# Reading an antibody interface, swap by swap

The binder covers a mostly helical surface of a stress-response A/B barrel domain-containing protein from Pseudomonadota. Valine, proline, alanine and phenylalanine make much of this patch nonpolar, with a few charged and polar groups alongside.

Target sequence: MIQHLCLINFKSELDATTQQKVIDAYNKLPELIPGIKSFKCGMDLQLLEGNYHFGIVAEFENEEAFKAYSVHPAQAEVIFPVVGDLMAGYATAQFAL

Starting antibody Fv: VH: QVQLQESGPGLVKPSETLSLTCTVSGFSIKFHLWHWVRQAPGKGLEWLGVIAFDGVRLYNTPFTSRLTISVDTSKNQFSLKLSSVTAADTAVYYCARLVGKYFGHWGQGTLVTVSS VL: EIVLTQSPDFQSVTPKEKVTITCRASQSVGSYLHWYQQKPDQSPKLLIKHASTLESGIPSRFSGSGSGTDFTLTINSLEAEDAATYYCQQMYSALATFGQGTKLEIK

Backbone model:
């Protein structure tokens, strides 16, 4: 099992409508991409100073499933049109459990 | 207008590394999926691999040990390296952009000949 | 691994005839099957996307059909400029594959 964490910063604060568009776009991926064992995402709660703005936690069967997810056509079709212009930066980690 | 242009040496010696660059113009390389495809003389199209703008890559199974695809967002380029080449690697090499689920933009192709 | 098998490999055809090319996938690809035309010394050119949608600028004599594993490209009234090699391509997953190609020659 591979755990995948992705943290995203946006260029500016998102209004509620845009926040929901980002959440909805990411939540389409489990329906479109096989090999996702679990998938959760959401806006950061601002419980600590300096936090990233958005988080994704996903689980994959193996390294191949993670790579297929990352380069899947659905990323370009569903995610990039919504998030691409909003993103300032991101950080990721993948680890085994 | 989106334009893709392959560049690199047209002649490579056996056992050496084939190296090509695709320069993207009229469009940002970010937030797209970039592919390499090749075609040996008189043969069909063979998909080699894909890279996302963040560097995650996936290769066709026969090439996993020899192929490296990389991206340089500062130069708006992505590249291909194929190590330990033989005459079987002689081909026209194309770079391509995925549009939805099909290849909507192709480079002109560049012939690479593997010969001593 | 999704293998695409085209039929026929080669066909010599007369202008104005109807030509049918098939592509069979080793497992279902839904409607994510695309057709390309390639003329000598040129890059592939998209003809049909998503099994049946004609790409802009492509003549209406070209049509595509099928879903799942069995797909067909049809040229209803062949013209001389249609002499080319035709490829099917799938992208159901992150791994793309092409059929082996079908070469059409004009008699």

All structures and binding outcomes here are computed, and none comes from an assay. H: and L: mark the binder's heavy and light chains, target residues have no prefix, and numbering is sequential along each chain. Each mutant is built from, and compared with, the best design so far, called the incumbent.

## 1. H:F53Y/H:D54F

In CDR-H2, H:F53 and H:D54 both rest against Y90, on a target strand. What happens when one gains a hydroxyl and the other trades its charge for a ring?

Prediction: Modelled affinity is lower, and the mutant has no reliable pose. Crowding near Y90 is plausible, but either swap could be responsible.

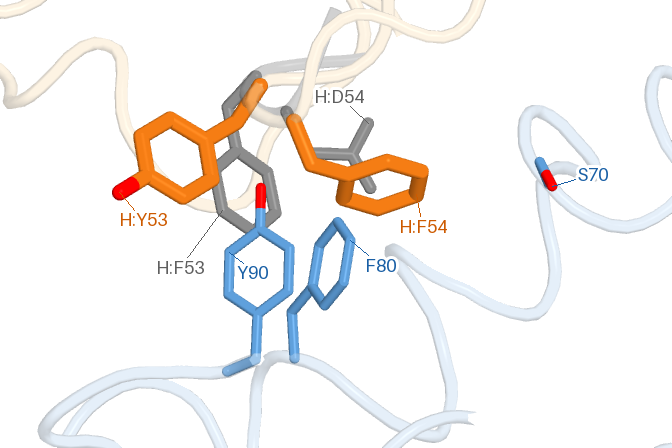
H:F53Y/H:D54F near S70, F80 and Y90, with old side chains gray, new ones orange and target residues blue. Dashes in these pictures mark polar contacts in a single prediction; the text goes by what most predictions agree on, which may be fewer bonds.

## 2. H:V56Y

H:V56, also in CDR-H2, sits against K67, S70 and V71. How does tyrosine fare there?

Prediction: The mutant is predicted to bind worse. Its placement is uncertain, but the ring may be too large to lie so near the helix.

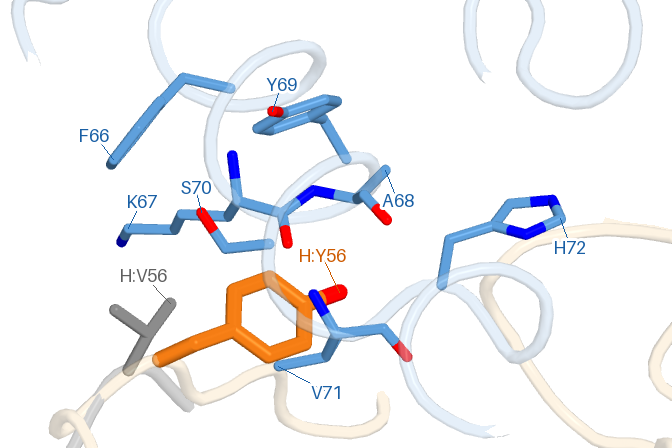
H:V56Y laid onto the incumbent's pose, beside K67, S70 and V71.

## 3. H:F31Q

H:F31 in CDR-H1 contacts F80, G84 and M87. What does a polar amide do in its place?

Prediction: Computed affinity is lower, with no dependable pose. Glutamine probably suits these nonpolar surroundings less well.

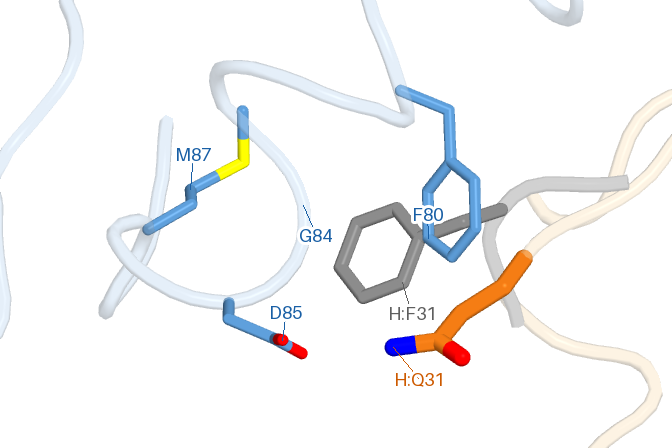
H:F31Q with F80, G84 and M87.

## 4. L:S93W

L:S93 in CDR-L3 only grazes H72 and P73. What follows from giving it a large indole ring?

Prediction: Binding is expected to be worse. No clear pose emerges, so a lack of room for tryptophan is only a guess.

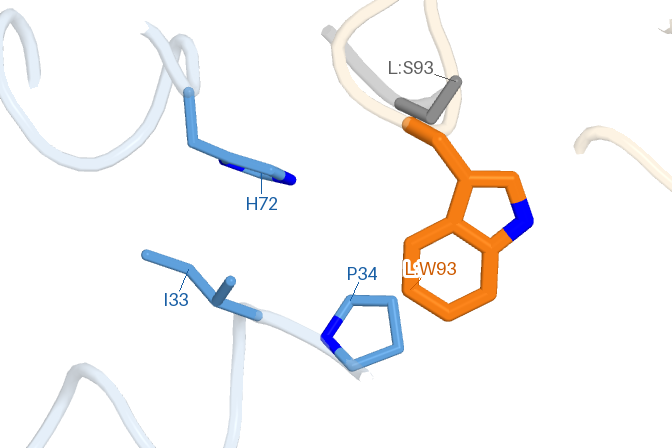
L:S93W laid onto the incumbent's pose, near I33, P34 and H72.

## 5. H:L33Y

H:L33 in CDR-H1 nestles among V71, A76 and F80. How does tyrosine compare?

Prediction: The predicted affinity is lower and the pose unresolved. A rigid ring with a polar tip may fit this nonpolar spot less comfortably than leucine.

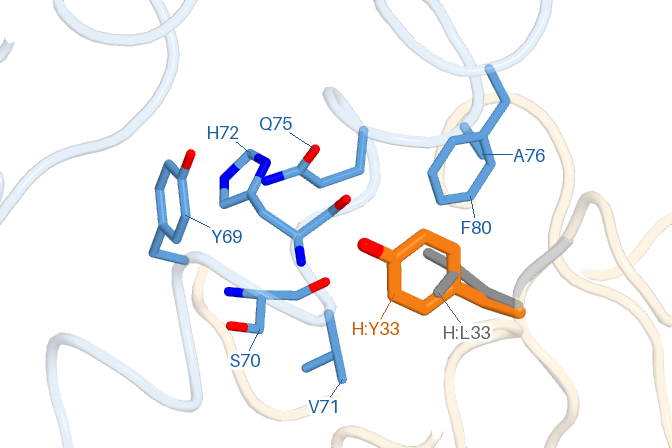
H:L33Y laid onto the incumbent's pose, among V71, A76 and F80.

## 6. H:L33Y/L:A94P

The same swap beside V71, A76 and F80 now comes with proline replacing L:A94, a CDR-L3 residue touching V71. What does the pair do?

Prediction: It is predicted to bind worse than the incumbent and cannot be placed reliably. Proline restricts the backbone, but its own effect is not isolated here.

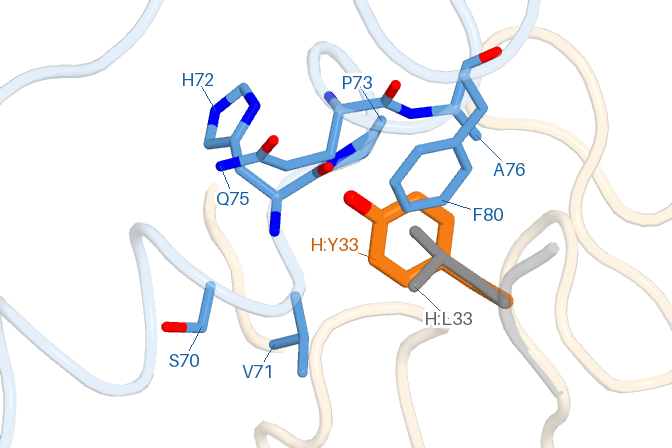
H:L33Y in the double mutant, laid onto the incumbent's pose near V71, A76 and F80.

## 7. H:K101R

H:K101 in CDR-H3 leans on P73 and forms a salt bridge with E77. Does it matter which side chain supplies the positive charge?

Prediction: Computed affinity is far higher, and this mutant becomes the incumbent. Arginine keeps the bridge and lies against P73, A74 and E77. Elsewhere, H72 gains a hydrogen bond from the L:Y92 backbone and a contact with L:A94. The broad, flat guanidinium group may seat the binder better on the helix.

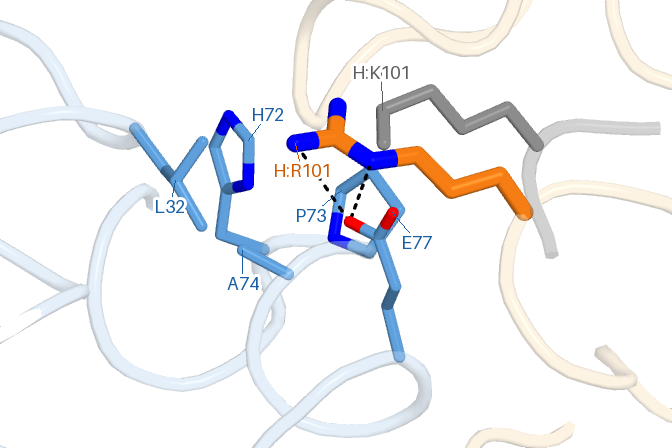
H:K101R with P73, A74 and E77.

## 8. H:F31V/H:L33R

H:F31 now touches G84 and M87, while H:L33 still meets V71, A76 and F80. What if the first shrinks and the second takes a charge?

Prediction: The mutant is predicted to bind far worse and lacks a trustworthy pose. Burying arginine among nonpolar groups is a likely cost, though valine may contribute.

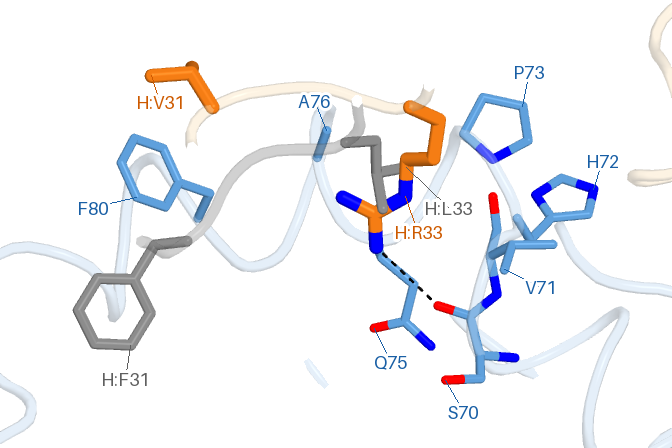
H:F31V/H:L33R near V71, A76 and F80.

## 9. H:V50A

H:V50 in CDR-H2 presses against V71. What is the effect of trimming it to alanine?

Prediction: Modelled affinity is far lower. Alanine scarcely reaches V71, and packing is lost between H:V56 and V71, H:F31 and M87, and H:R101 and E77, although H:F53 gains F80. The valine seems to support the fit well beyond its own contact.

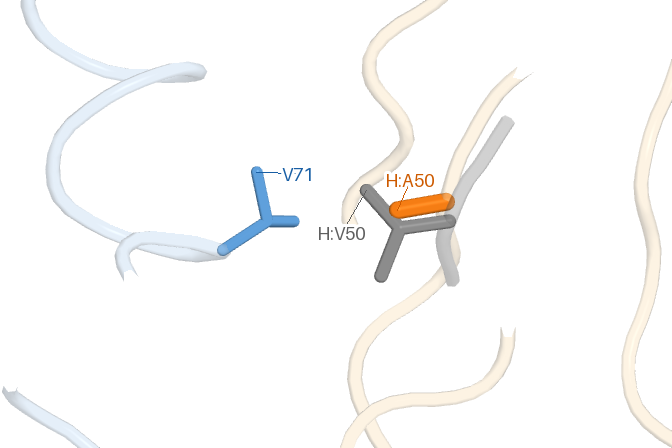
H:V50A beside V71.

## 10. L:M91A

L:M91 in CDR-L3 rests on P73. How does alanine fare here?

Prediction: The mutant is predicted to bind better, and the swap is carried forward. Alanine still contacts P73, which suggests that methionine's long, flexible chain is more than this space needs.

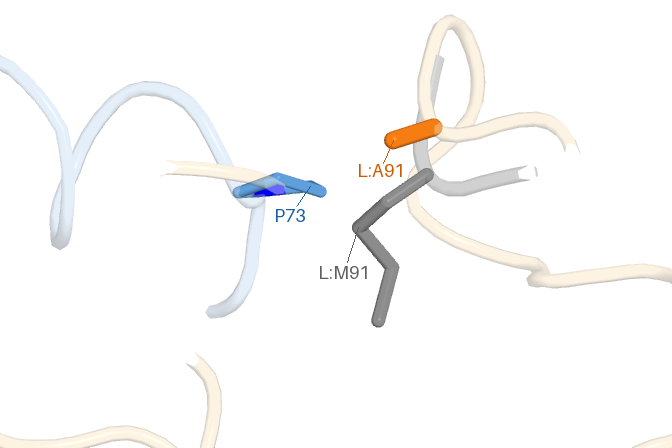
L:M91A beside P73.

## 11. H:F31L

H:F31 lies against G84 and M87. What changes with leucine, which is nonpolar but has no ring?

Prediction: Computed affinity is about the same, so the incumbent stays. Leucine merely brushes F80. Given the glutamine result, nonpolar character may matter more here than any particular contact.

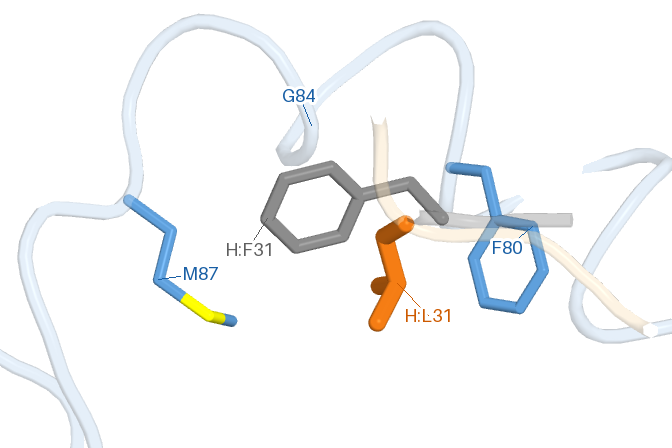
H:F31L with F80, G84 and M87.

## 12. H:L33I/H:R101W

H:L33 meets V71, A76 and F80, while H:R101 covers P73 and A74 and pairs with E77. What do isoleucine and tryptophan make of these sites?

Prediction: Binding is expected to be far worse. Isoleucine keeps V71 and A76 but loses F80. Tryptophan touches H72, P73, A74 and E77, without a salt bridge. The H:G100 backbone gains a hydrogen bond to E77, and L:A91 loses its packing with P73. The missing charge may be costly, but the swaps cannot be separated.

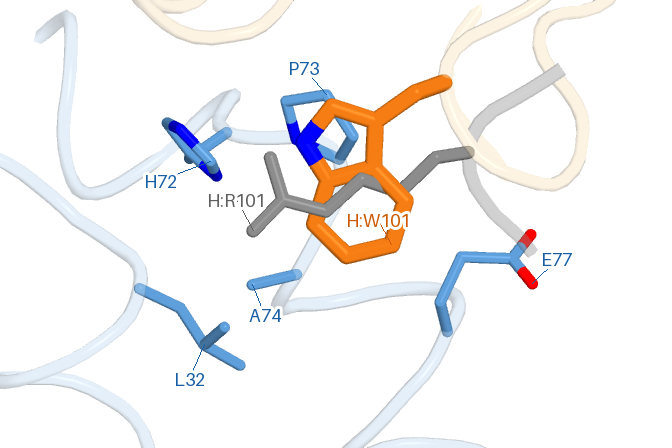
H:R101W with H72, P73, A74 and E77.

## 13. H:V50L/L:Y92F

H:V50 contacts V71, and L:Y92 in CDR-L3 touches P34 while its backbone hydrogen-bonds to H72. What if the valine lengthens and the tyrosine sheds its hydroxyl?

Prediction: The predicted affinity is far lower, with no credible pose. Leucine may crowd V71, though a role for the hydroxyl cannot be excluded.

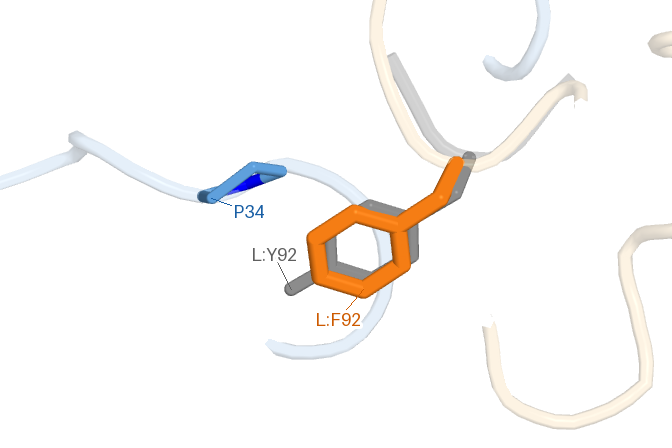
L:Y92F laid onto the incumbent's pose, beside P34.

## 14. H:R57S/L:A96L

H:R57 in CDR-H2 only skims K67 and V71, and L:A96 in CDR-L3 has no consistent target contact. What comes of shrinking one and enlarging the other?

Prediction: Modelled affinity is higher, and both swaps join the incumbent. Serine skims the same residues, and leucine just reaches P73. Such faint contacts do not explain the gain. Removing positive charge near K67 or filling space near P73 might help, but neither is tested alone.

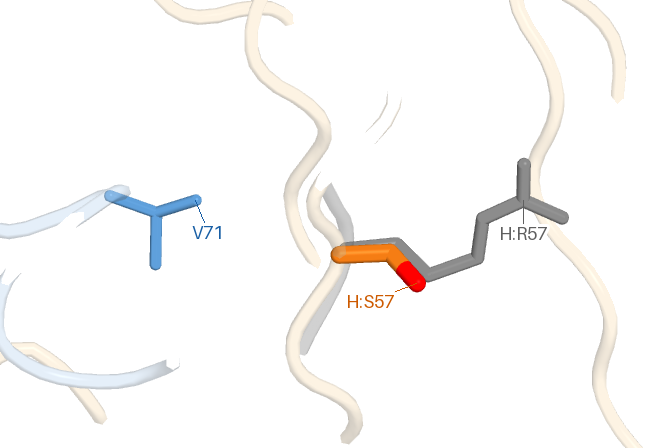
H:R57S near V71.

## 15. H:R101K

H:R101 lies along P73, A74 and E77, salt-bridging to the last. How does lysine compare now that other positions have changed?

Prediction: The mutant is predicted to bind worse. Lysine keeps the same partners and the bridge, so contacts alone do not account for it. Arginine's shape and wider hydrogen-bonding reach may make the difference.

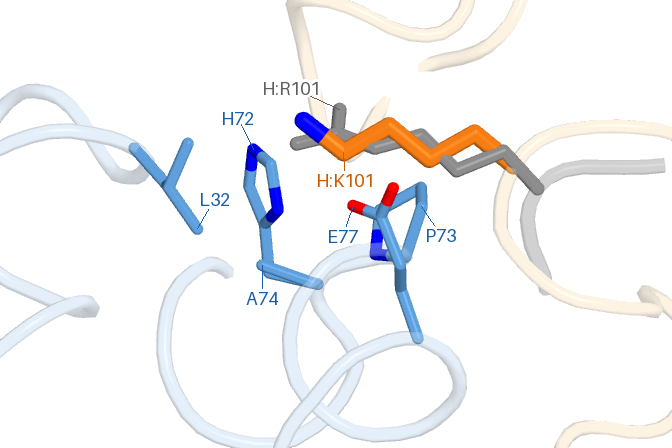
H:R101K with P73, A74 and E77.

## 16. H:H32F

H:H32 in CDR-H1 makes only glancing contact with F80. What does phenylalanine do there?

Prediction: Computed affinity is essentially unchanged, and the swap is not kept. The new ring settles against F80 and H:F53 gains M87, but these contacts apparently bring no net benefit.

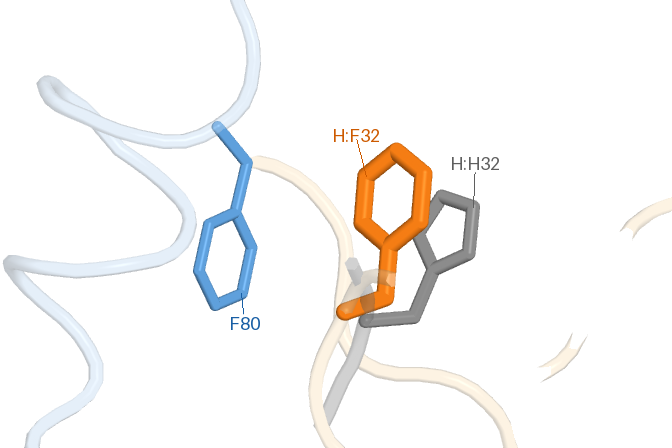
H:H32F beside F80.

## 17. H:L33F

H:L33 remains among V71, A76 and F80. How does a ring without tyrosine's hydroxyl fare?

Prediction: The predicted affinity is lower. Phenylalanine keeps those partners and adds S70 and Q75, while H:D54 gains a hydrogen bond to Y90. Extra contacts do not explain a loss, but the results for both rings suggest that leucine's size and shape fit better.

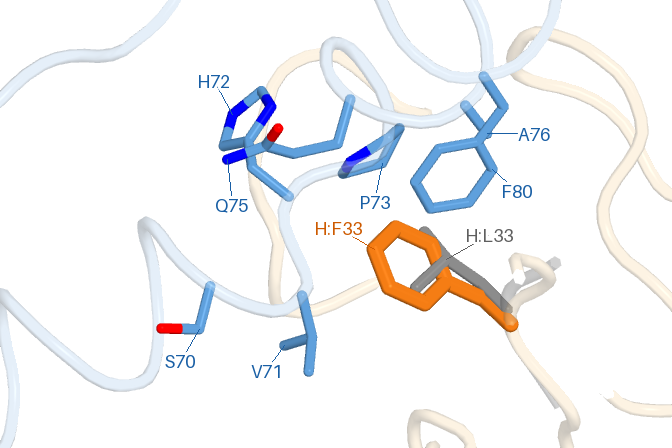
H:L33F with S70, V71, Q75, A76 and F80.

## What this target wants

The best design is mutant 14, which carries H:R57S/H:K101R/L:M91A/L:A96L. It has a confidently modelled interface and is predicted to bind far better than the start.

Final Fv: VH: QVQLQESGPGLVKPSETLSLTCTVSGFSIKFHLWHWVRQAPGKGLEWLGVIAFDGVSLYNTPFTSRLTISVDTSKNQFSLKLSSVTAADTAVYYCARLVGRYFGHWGQGTLVTVSS VL: EIVLTQSPDFQSVTPKEKVTITCRASQSVGSYLHWYQQKPDQSPKLLIKHASTLESGIPSRFSGSGSGTDFTLTINSLEAEDAATYYCQQAYSALLTFGQGTKLEIK

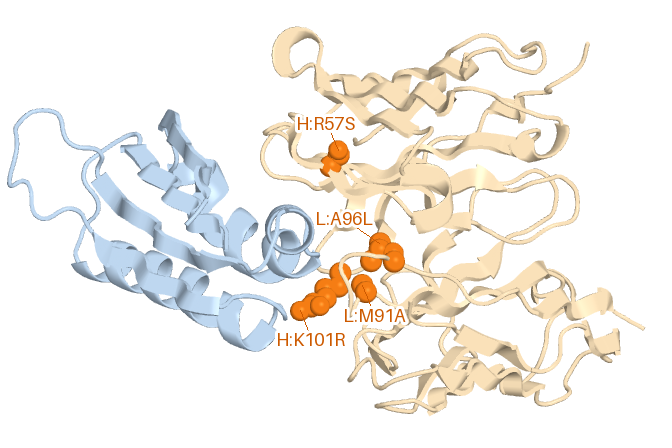
The final complex, with the target pale blue, the binder pale orange and side chains that differ from the start as orange spheres.

The predictions favor closely fitted aliphatic side chains around V71: leucine at H:33, which also reaches A76 and F80, and valine at H:50 and H:56. Around P73 they favor a small residue at L:91, and arginine at H:101 to pair with E77. At H:31, either phenylalanine or leucine serves. Serine at H:57 and leucine at L:96 are supported only as a pair.

The rest of the modelled interface has H:F53 and H:D54 on Y90, H:L58 on A68 and V71, H:L98 on P73, and L:A94 and the L:Y92 backbone at H72. No single swap tests their preferences.

The predictions argue against rings at H:33 or H:56, tryptophan at L:93, glutamine at H:31, alanine at H:50 and lysine at H:101. On this surface, the fit of a side chain appears to matter more than how many residues it touches.